# Side-chain swaps in a minibinder against an Escallonia protein

The starting design was a 67-residue helical minibinder, modelled against a pectinesterase inhibitor domain-containing protein from Escallonia.

Target sequence: MAFPYSSSSLLISLLHVLLFIDPSFARTNTDTLGGTLVPEVCQSTPNPGFCVSALNSDPRTIDINDLDALLEVSLDLASSNATGASNKIRSLVLKTRDPVLKARLEVCVNEYDGALEGIEETNEFLKSGDYDSVNLAALGAANHADSCEGAFKQSPVYQSPLSTDNLNLKLLCDIAAAIAKMLEA

Starting binder: DDRRRFRRWLRFGRNLQQMVRNKYGDDMSDDDRRRFRDASDRLARYARDGRLNDDLIAAVRALRDLL

Predicted starting complex, target first:
């Protein structure tokens, strides 16, 4: 029997030609996909593509099916990111001689200290199961990145050397906040 | 260690204040505005006390309830 596709492809094509093209077929059989929460969580974040990439970067998420565990991974990612950015900012402060730019970078040192403390507070709320506070504390940590970025927009305006770092921390905190919101429901 | 917990609760409270301002701006009901001002005044008072207590936590929770 000759068809446009192989026998395996014909059966899959009749159900869904789109098994490899149409995402709706993939969604009808989540058990065979390993039961991951990552796509589901990331749909409720401001940047689903960043969310999927960030969470998939950690091998703990491969077969994860526990929202508390996924939230813990997201906070670990945020903490690592904030620590790396804080080290970069402190290095820039030491290298910068322009006193106005140096002052803007020093604002960011303080804001990233606040972000790291905020991520620790978020972890404490997670341990106690206070998901409303987890959501708000994660968003609070993200606000520190916005405050750092904002420091460069005051007169005289500087091009921020930290825009990618600030966006990445904000987006990582948004993942944690989204997972916490799902746990509240 | 109580001093660290105090700083964390105080920072969380201040972040909540900022989030309330951002969410509502000038568009708060009179009742919500009074609740915000009362909780914010309590937060500032207990920030000067320098130690964690139930009143500080209550002020933070009052700010949370506005979100």
């Amino acid at each position: 029997m000759a068809f446009p596709y192989s026998s395996s492809s014909l059966l899959i094509s009749l159900l869904h030609v789109l098994l490899f093209i149409d995402p709706s077929f993939a969604r009808t059989n989540t058990d065979t996909l390993g039961g991951t929460l990552v796509p589901e969580v990331c749909q409720s974040t401001p940047n689903p593509g960043f969310c999927v990439s960030a969470l998939n970067s950690d091998p703990r998420t491969i077969d994860i099916n526990d929202l508390d565990a996924l939230l813990e991974v997201s906070l670990d990612l945020a903490s690592s990111n904030a620590t790396g950015a804080s080290n970069k900012i402190r290095s820039l402060v030491l290298k910068t001689r322009d006193p106005v730019l140096k002052a803007r970078l020093e604002v960011c040192v303080n804001e990233y200290d606040g972000a790291l403390e905020g991520i620790e507070e978020t972890n404490e709320f997670l341990k106690s199961g206070d998901y409303d506070s987890v959501n708000l504390a994660a968003l609070g940590a993200a606000n520190h990145a916005d405050s750092c970025e904002g420091a460069f927009k005051q007169s005289p305006v500087y091009q921020s050397p930290l825009s990618t770092d600030n966006l990445n921390l904000k987006l990582l905190c948004d993942i944690a906040a989204a997972i916490a919101k799902m746990l509240e429901a | 260690d109580d001093r660290r917990r105090f700083r964390r609760w105080l920072r969380f409270g201040r972040n909540l204040q900022q989030m309330v301002r951002n969410k509502y701006g000038d568009d708060m009901s009179d009742d919500d505005r009074r609740r915000f001002r009362d909780a914010s005044d309590r937060l500032a008072r207990y920030a000067r006390d320098g130690r964690l207590n139930d009143d500080l936590i209550a002020a933070v929770r009052a700010l949370r309830d506005l979100l």

The binder sat on the target mainly through its first helix. Its F12 lay against target F125, S133, L136 and A137, flanked by binder W9 on target F125, binder L16 on target L136, and binder M19 on target L136 and L139. Binder R8 and R11 formed salt bridges with target E120 and E117 respectively, and binder N15 hydrogen-bonded to target H144. From the third helix, binder R64 paired with target D130 and D132, while the terminal L67 rested on target L136.

All structures and binding outcomes here are predictions, with no experimental affinity data behind them. At each step, a script made two swaps in the binder, starting from the best design so far.

## Step 1: F to N at position 12, R to M at position 64

Status of the N12 and M64 swaps: predicted affinity diminished versus the starting design. No reliable pose emerged. Small, polar asparagine probably could not cover the largely nonpolar patch under binder F12, and methionine lacked the charge that had paired R64 with target D130 and D132.

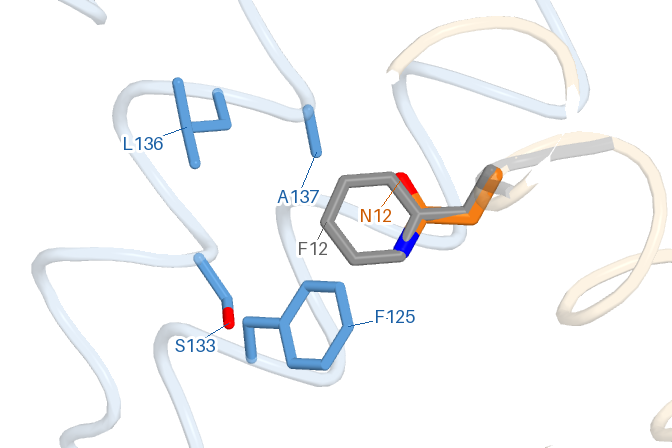
F to N at position 12 near target F125, S133, L136 and A137, overlaid on the earlier pose, with the old side chain gray, the new one orange and target residues blue. The close-ups each come from a single predicted structure, whose polar contacts are dashed; some don't hold up in repeat predictions, and the text doesn't count them.

## Step 2: F to Y at position 12, L to N at position 16

Basically, Y12 with N16 pushed predicted binding downward, and the binder's placement became uncertain. Both original residues had touched target L136. Tyrosine kept the ring but added a hydroxyl, and asparagine replaced hydrocarbon with an amide, so either may have brought unwelcome polarity to that surface.

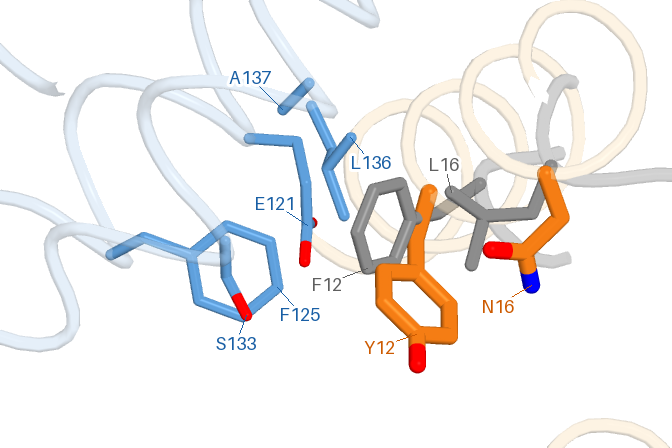
F to Y at position 12 and L to N at position 16, overlaid on the earlier pose near target F125, L136 and A137.

## Step 3: F to Y at position 12, R to E at position 64

Introducing Y12 and E64 gave a decline in predicted binding, without a trustworthy pose. Glutamate put negative charge where arginine had paired with target D130 and D132, making repulsion plausible. Tyrosine again had a partner swap, so its own effect stayed unknown.

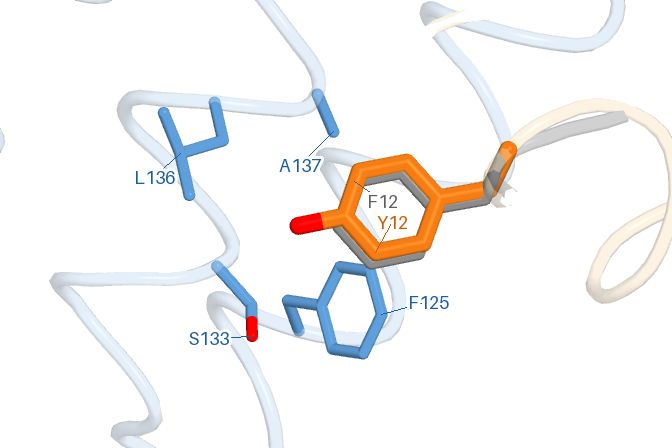
F to Y at position 12, overlaid on the earlier pose beside target F125, S133, L136 and A137.

## Step 4: R to Y at position 11, L to R at position 67

Applied to the best design so far, Y11 and R67 disfavored modelled binding. The arrangement of the complex was left in doubt. Tyrosine could not reproduce the salt bridge from binder R11 to target E117, and arginine put a charge where the terminal leucine had met nonpolar target L136.

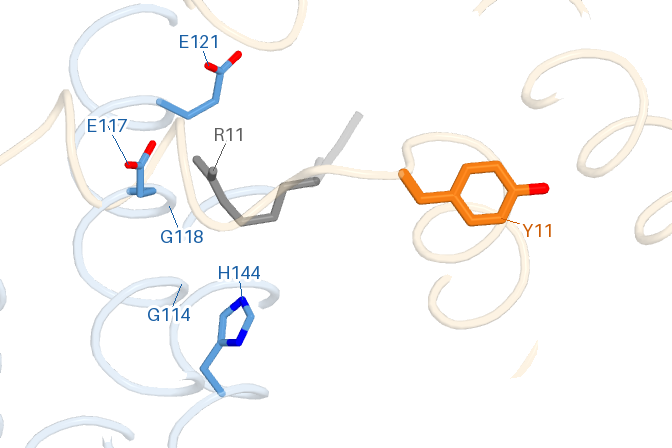
R to Y at position 11, overlaid on the earlier pose near target G114, E117 and E121.

## Step 5: L to V at position 16, R to P at position 64

Status of V16 with P64: computed affinity diminished, and no dependable pose was found. Valine has less reach than the leucine that had touched target L136. Proline gave up arginine's salt bridges and its hydrogen bond to target S133, and may also have distorted the third helix.

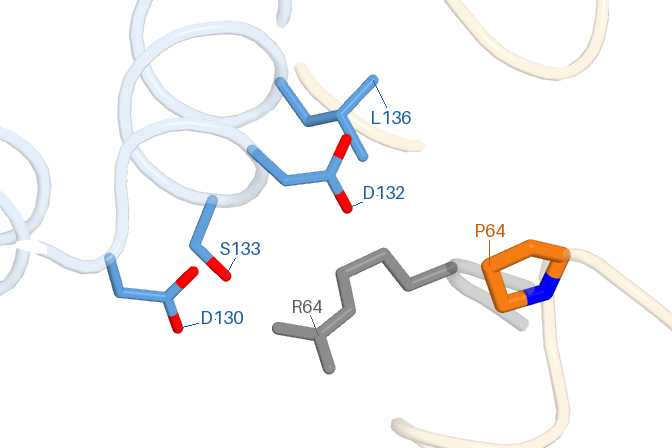
R to P at position 64, overlaid on the earlier pose near target D130, D132, S133 and L136.

## Step 6: L to K at position 16, L to Y at position 67

Basically, K16 and Y67 sent predicted binding downward. The variant had no convincing placement. Both leucines had rested on target L136, which likely made a poor neighbor for a charged lysine, while tyrosine changed the shape of the binder's tip.

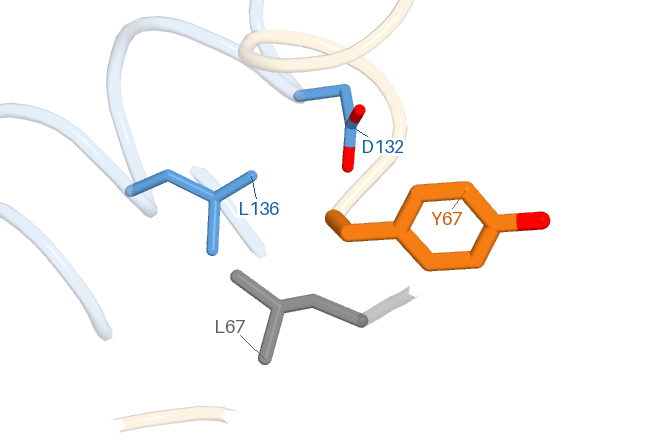
L to Y at position 67, overlaid on the earlier pose near target D132 and L136.

## Step 7: N to R at position 22, R to F at position 61

Introducing R22 and F61 brought an improvement in predicted binding. Neither position had made steady contact before. Now the long arginine reached from the first helix to hydrogen-bond with target N143, and the phenylalanine on the third helix grazed target D130 and S133.

Binder R11 lost its salt bridge to target E117, but the added contacts may have outweighed that. Both swaps were carried forward, with their separate contributions unresolved.

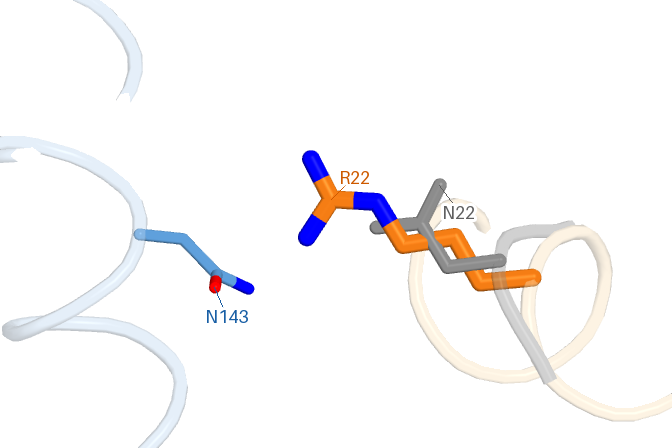
N to R at position 22, with target N143.

## Step 8: L to I at position 16, R to S at position 22

Applied to the new best design, I16 and S22 disfavored predicted binding. Isoleucine, branched closer to the backbone, only brushed target L136, where leucine had packed. Serine, probably too short, lost the hydrogen bond to target N143. Either loss could have explained the decline.

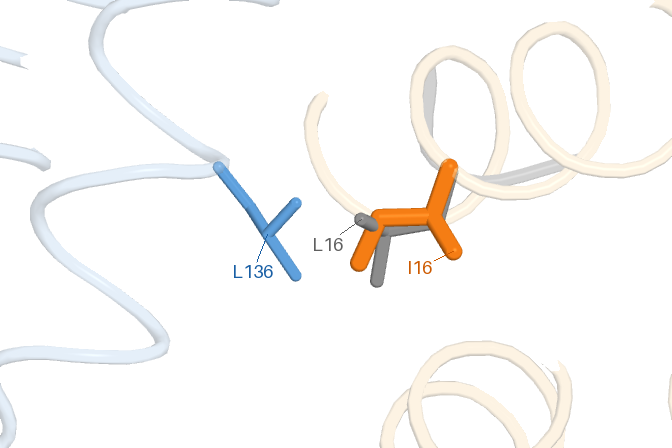
L to I at position 16, with target L136.

## Step 9: M to H at position 19, R to Y at position 64

Status of H19 with Y64: predicted affinity sharply diminished, with no reliable pose. Flexible methionine had lain across target L136 and L139, a surface that a rigid, polar histidine probably suited less. Tyrosine also removed the positive charge facing target D130 and D132.

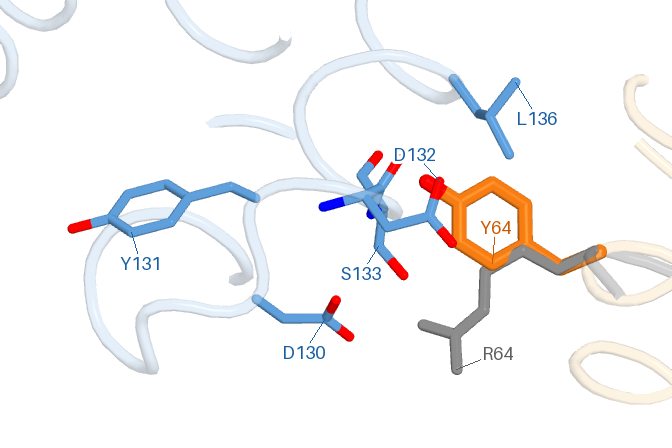
R to Y at position 64, overlaid on the earlier pose near target D130, D132, S133 and L136.

## Step 10: L to F at position 16, L to M at position 67

Basically, F16 and M67 pushed modelled binding far downward and left the pose unresolved. Both leucines had contacted target L136, and both replacements were hydrophobic, so nonpolar character alone seemed insufficient. The ring may have crowded the first helix, though no contacts were available to confirm this.

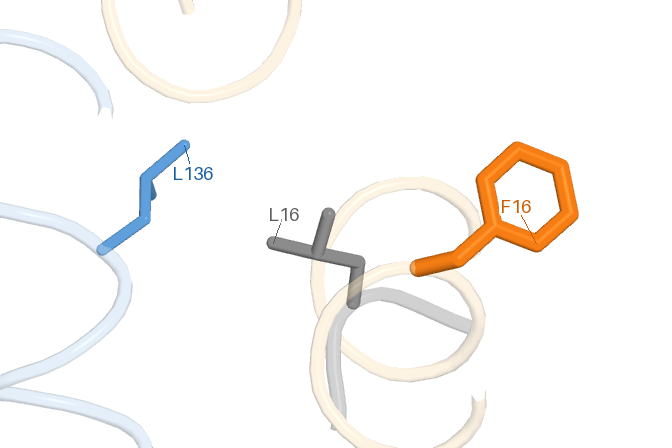
L to F at position 16, overlaid on the earlier pose beside target L136.

## Step 11: W to M at position 9, M to W at position 19

Introducing M9 and W19 produced a steep decline in predicted binding. The resulting placement could not be trusted. The exchange took a broad ring away from target F125 and put one where slender methionine had met target L136 and L139, suggesting that the location of bulk mattered.

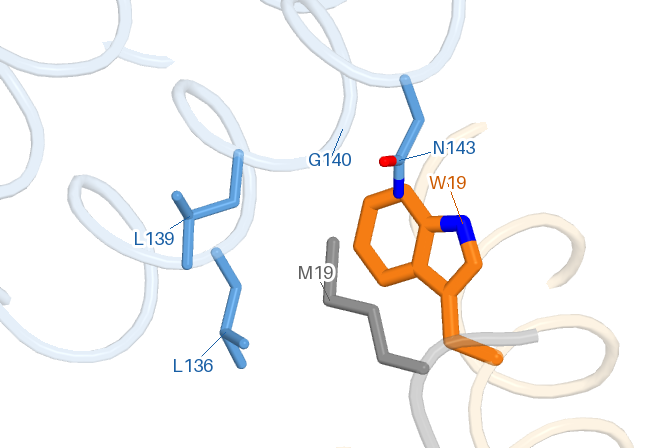
M to W at position 19, near target L136, L139, G140 and N143.

## Step 12: R to K at position 8, L to R at position 67

Applied to the best design so far, K8 and R67 strongly disfavored computed binding, yielding no credible pose. Binder R8 had been lying against target E121, and lysine kept its charge but lost its flat guanidinium group. Arginine again replaced the leucine on target L136, a recurring suspect that was never tested alone.

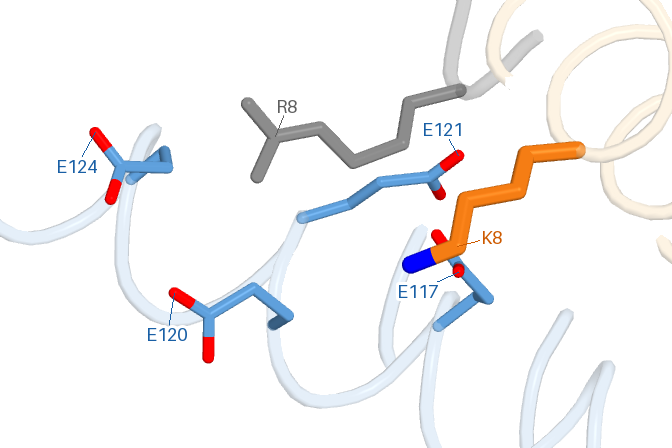
R to K at position 8, overlaid on the earlier pose near target E117, E120, E121 and E124.

## Step 13: F to W at position 12, R to I at position 14

Status of W12 with I14: predicted affinity greatly improved over the best design so far. Tryptophan met the same target residues as phenylalanine had, F125, S133, L136 and A137, and its larger ring plausibly covered them more fully. Position 14 made no steady target contact before or after, although an indirect effect remained possible.

The pose also shifted. Binder R8 gained a salt bridge to target E121 and packed against target F125, while binder W9 moved from target F125 to L136. Binder R11 left target G114, and binder L16 lost its firm contact with target L136. Both swaps were carried forward.

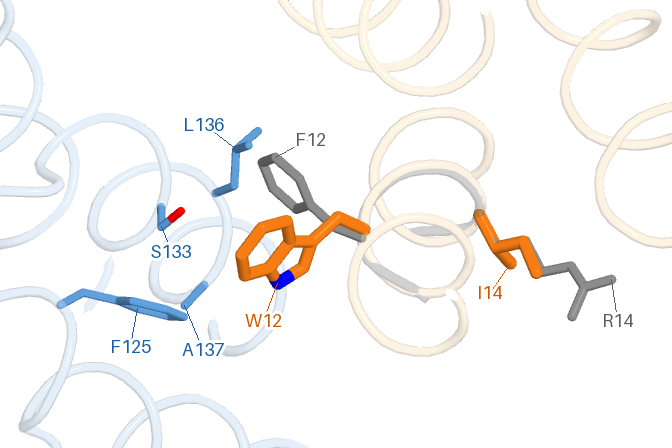
F to W at position 12 and R to I at position 14, with the old binder overlaid on the new pose near target F125, S133, L136 and A137.

## Step 14: N to D at position 15, D to L at position 49

Basically, D15 and L49 left predicted binding about where it was. Aspartate, close to asparagine in shape, preserved the packing on target G140 and N143 and the hydrogen bond to N143. Position 49, on the second helix, had no steady target contact in either form. The swaps were not kept.

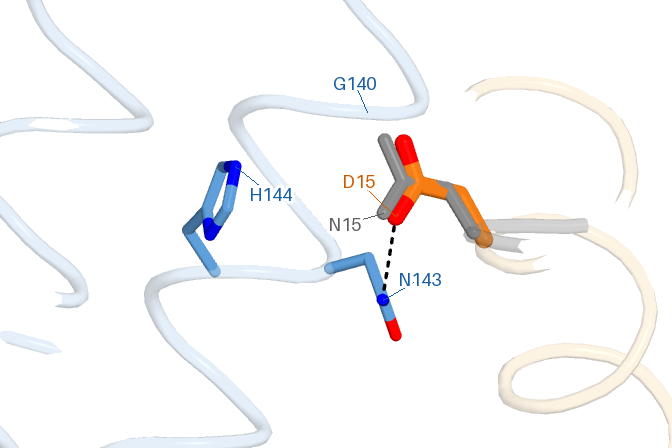
N to D at position 15, near target G140, N143 and H144.

## Step 15: L to Y at position 16, F to W at position 61

Introducing Y16 and W61 caused a large decline in modelled binding, and the pose became doubtful. Binder L16 had only skimmed target L136 and L139, whereas binder F61 had by now settled against target D132 and L136. Enlarging both may have overcrowded the space around that target leucine.

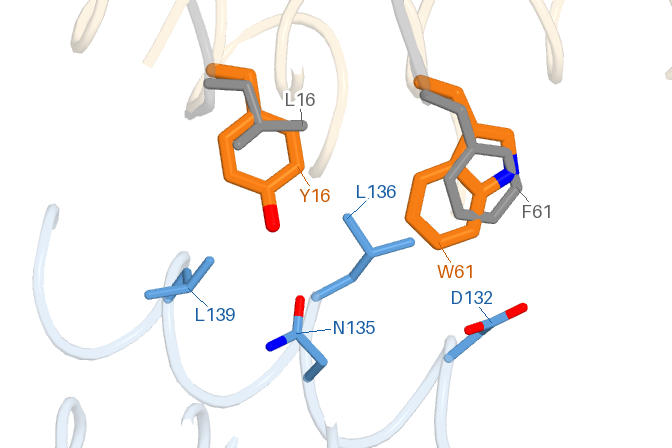
L to Y at position 16 and F to W at position 61, near target D132, N135, L136 and L139.

## Step 16: W to L at position 12, R to K at position 64

Applied to the best design so far, L12 and K64 heavily disfavored predicted binding. Of tryptophan's patch, leucine reached only target A137. Lysine kept a hydrogen bond to target N135, but lost arginine's salt bridges to target D132 and E184 and sat near the like-charged target K181.

Binder R8 also lost its bridge to target E121. Restored contacts from binder W9 to target F125 and binder R11 to target E117 apparently did not compensate.

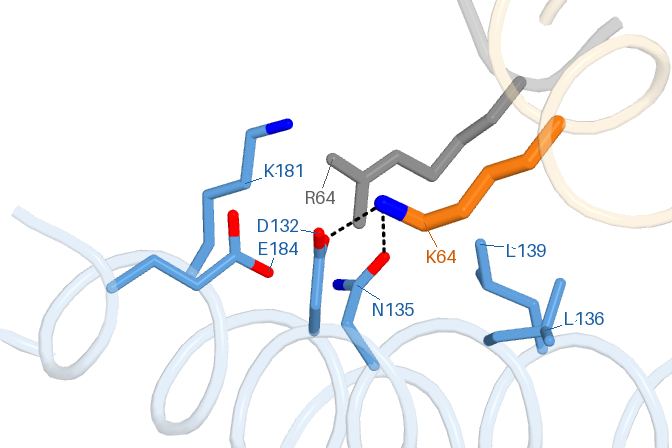
R to K at position 64, near target D132, N135, K181 and E184.

## Step 17: W to R at position 12, R to N at position 22

Status of R12 with N22: predicted affinity fell far below the best design so far. The new arginine paired with target E121 and still touched target L136 and A137, but left target F125 and S133. Asparagine lost R22's hydrogen bond to target N143 and its salt bridge with target D146, and binder N15 came off target G140. The new charge pair seemed a poor trade for these losses.

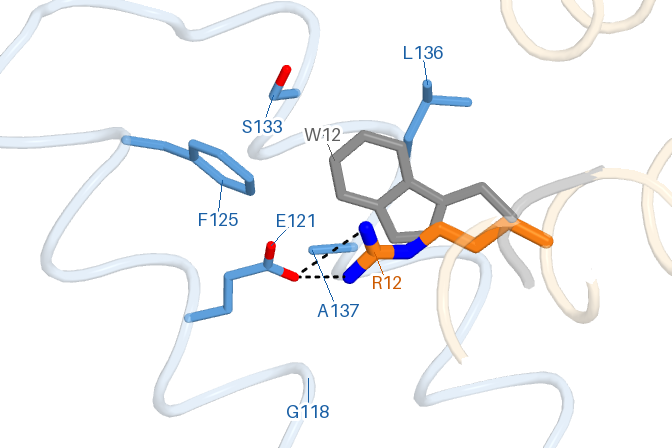
W to R at position 12, near target E121, F125, L136 and A137.

## Step 18: L to F at position 16, L to F at position 67

Basically, F16 and F67 drove computed binding far downward, with no dependable pose. Binder L16 had touched target L136 and L139 only lightly, as had binder L67 at target L139. Such slight contacts did not explain the drop, though the rings may have disturbed packing between the binder's own helices.

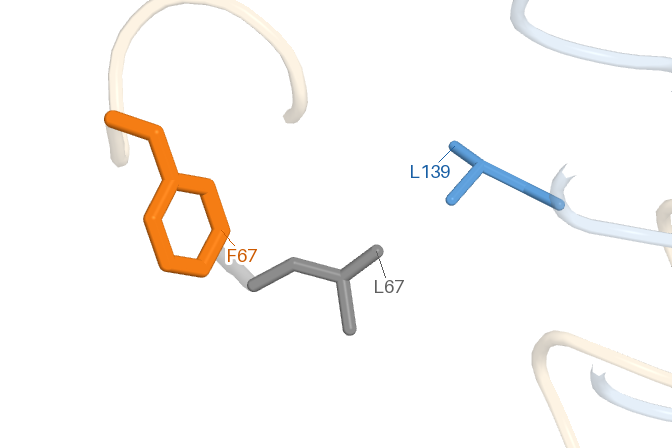
L to F at position 67, overlaid on the earlier pose beside target L139.

## The final design and what the target wants

The best design overall came from step 13. It carried F to W at position 12, R to I at position 14, N to R at position 22 and R to F at position 61. Its predicted binding was far better than the start's, and its interface was modelled with confidence.

Final binder: DDRRRFRRWLRWGINLQQMVRRKYGDDMSDDDRRRFRDASDRLARYARDGRLNDDLIAAVFALRDLL

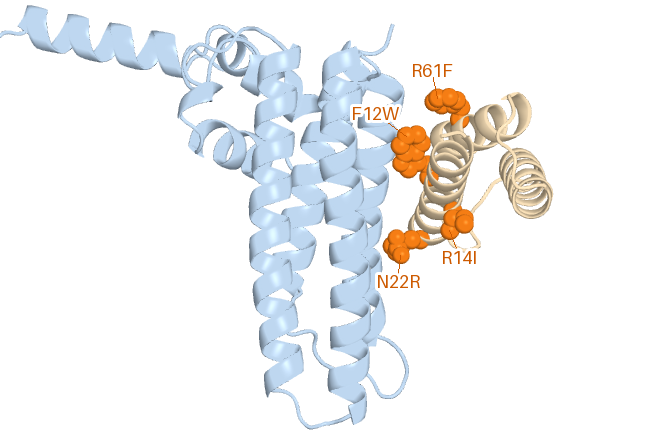
The whole final complex, with the target pale blue, the binder pale orange and the side chains that differ from the start as orange spheres.

The predictions favored a nonpolar center built around target L136. At binder position 12, they favored a large aromatic, tryptophan in the best design, spanning target F125, S133, L136 and A137. Binder W9, V60 and F61 added hydrophobic cover on target L136, and flexible M19 lay against target L139.

Around that center, they favored long, positive side chains facing acids: binder R8 and R11 at target E121, binder R22 at target D146, and binder R64 at target D132 and E184. Binder N15, Q18 and R22 supplied hydrogen bonds to target N143, and aspartate appeared tolerable at position 15.

The predictions argued against small or charged residues at binder position 12, rings at 19 and shorter residues at 22. Every variant that replaced binder R64, even with lysine, was predicted to bind less well, as was every variant that replaced L16 or L67, despite their light final contacts. Because all swaps came in pairs, these preferences remain inferences about the individual positions.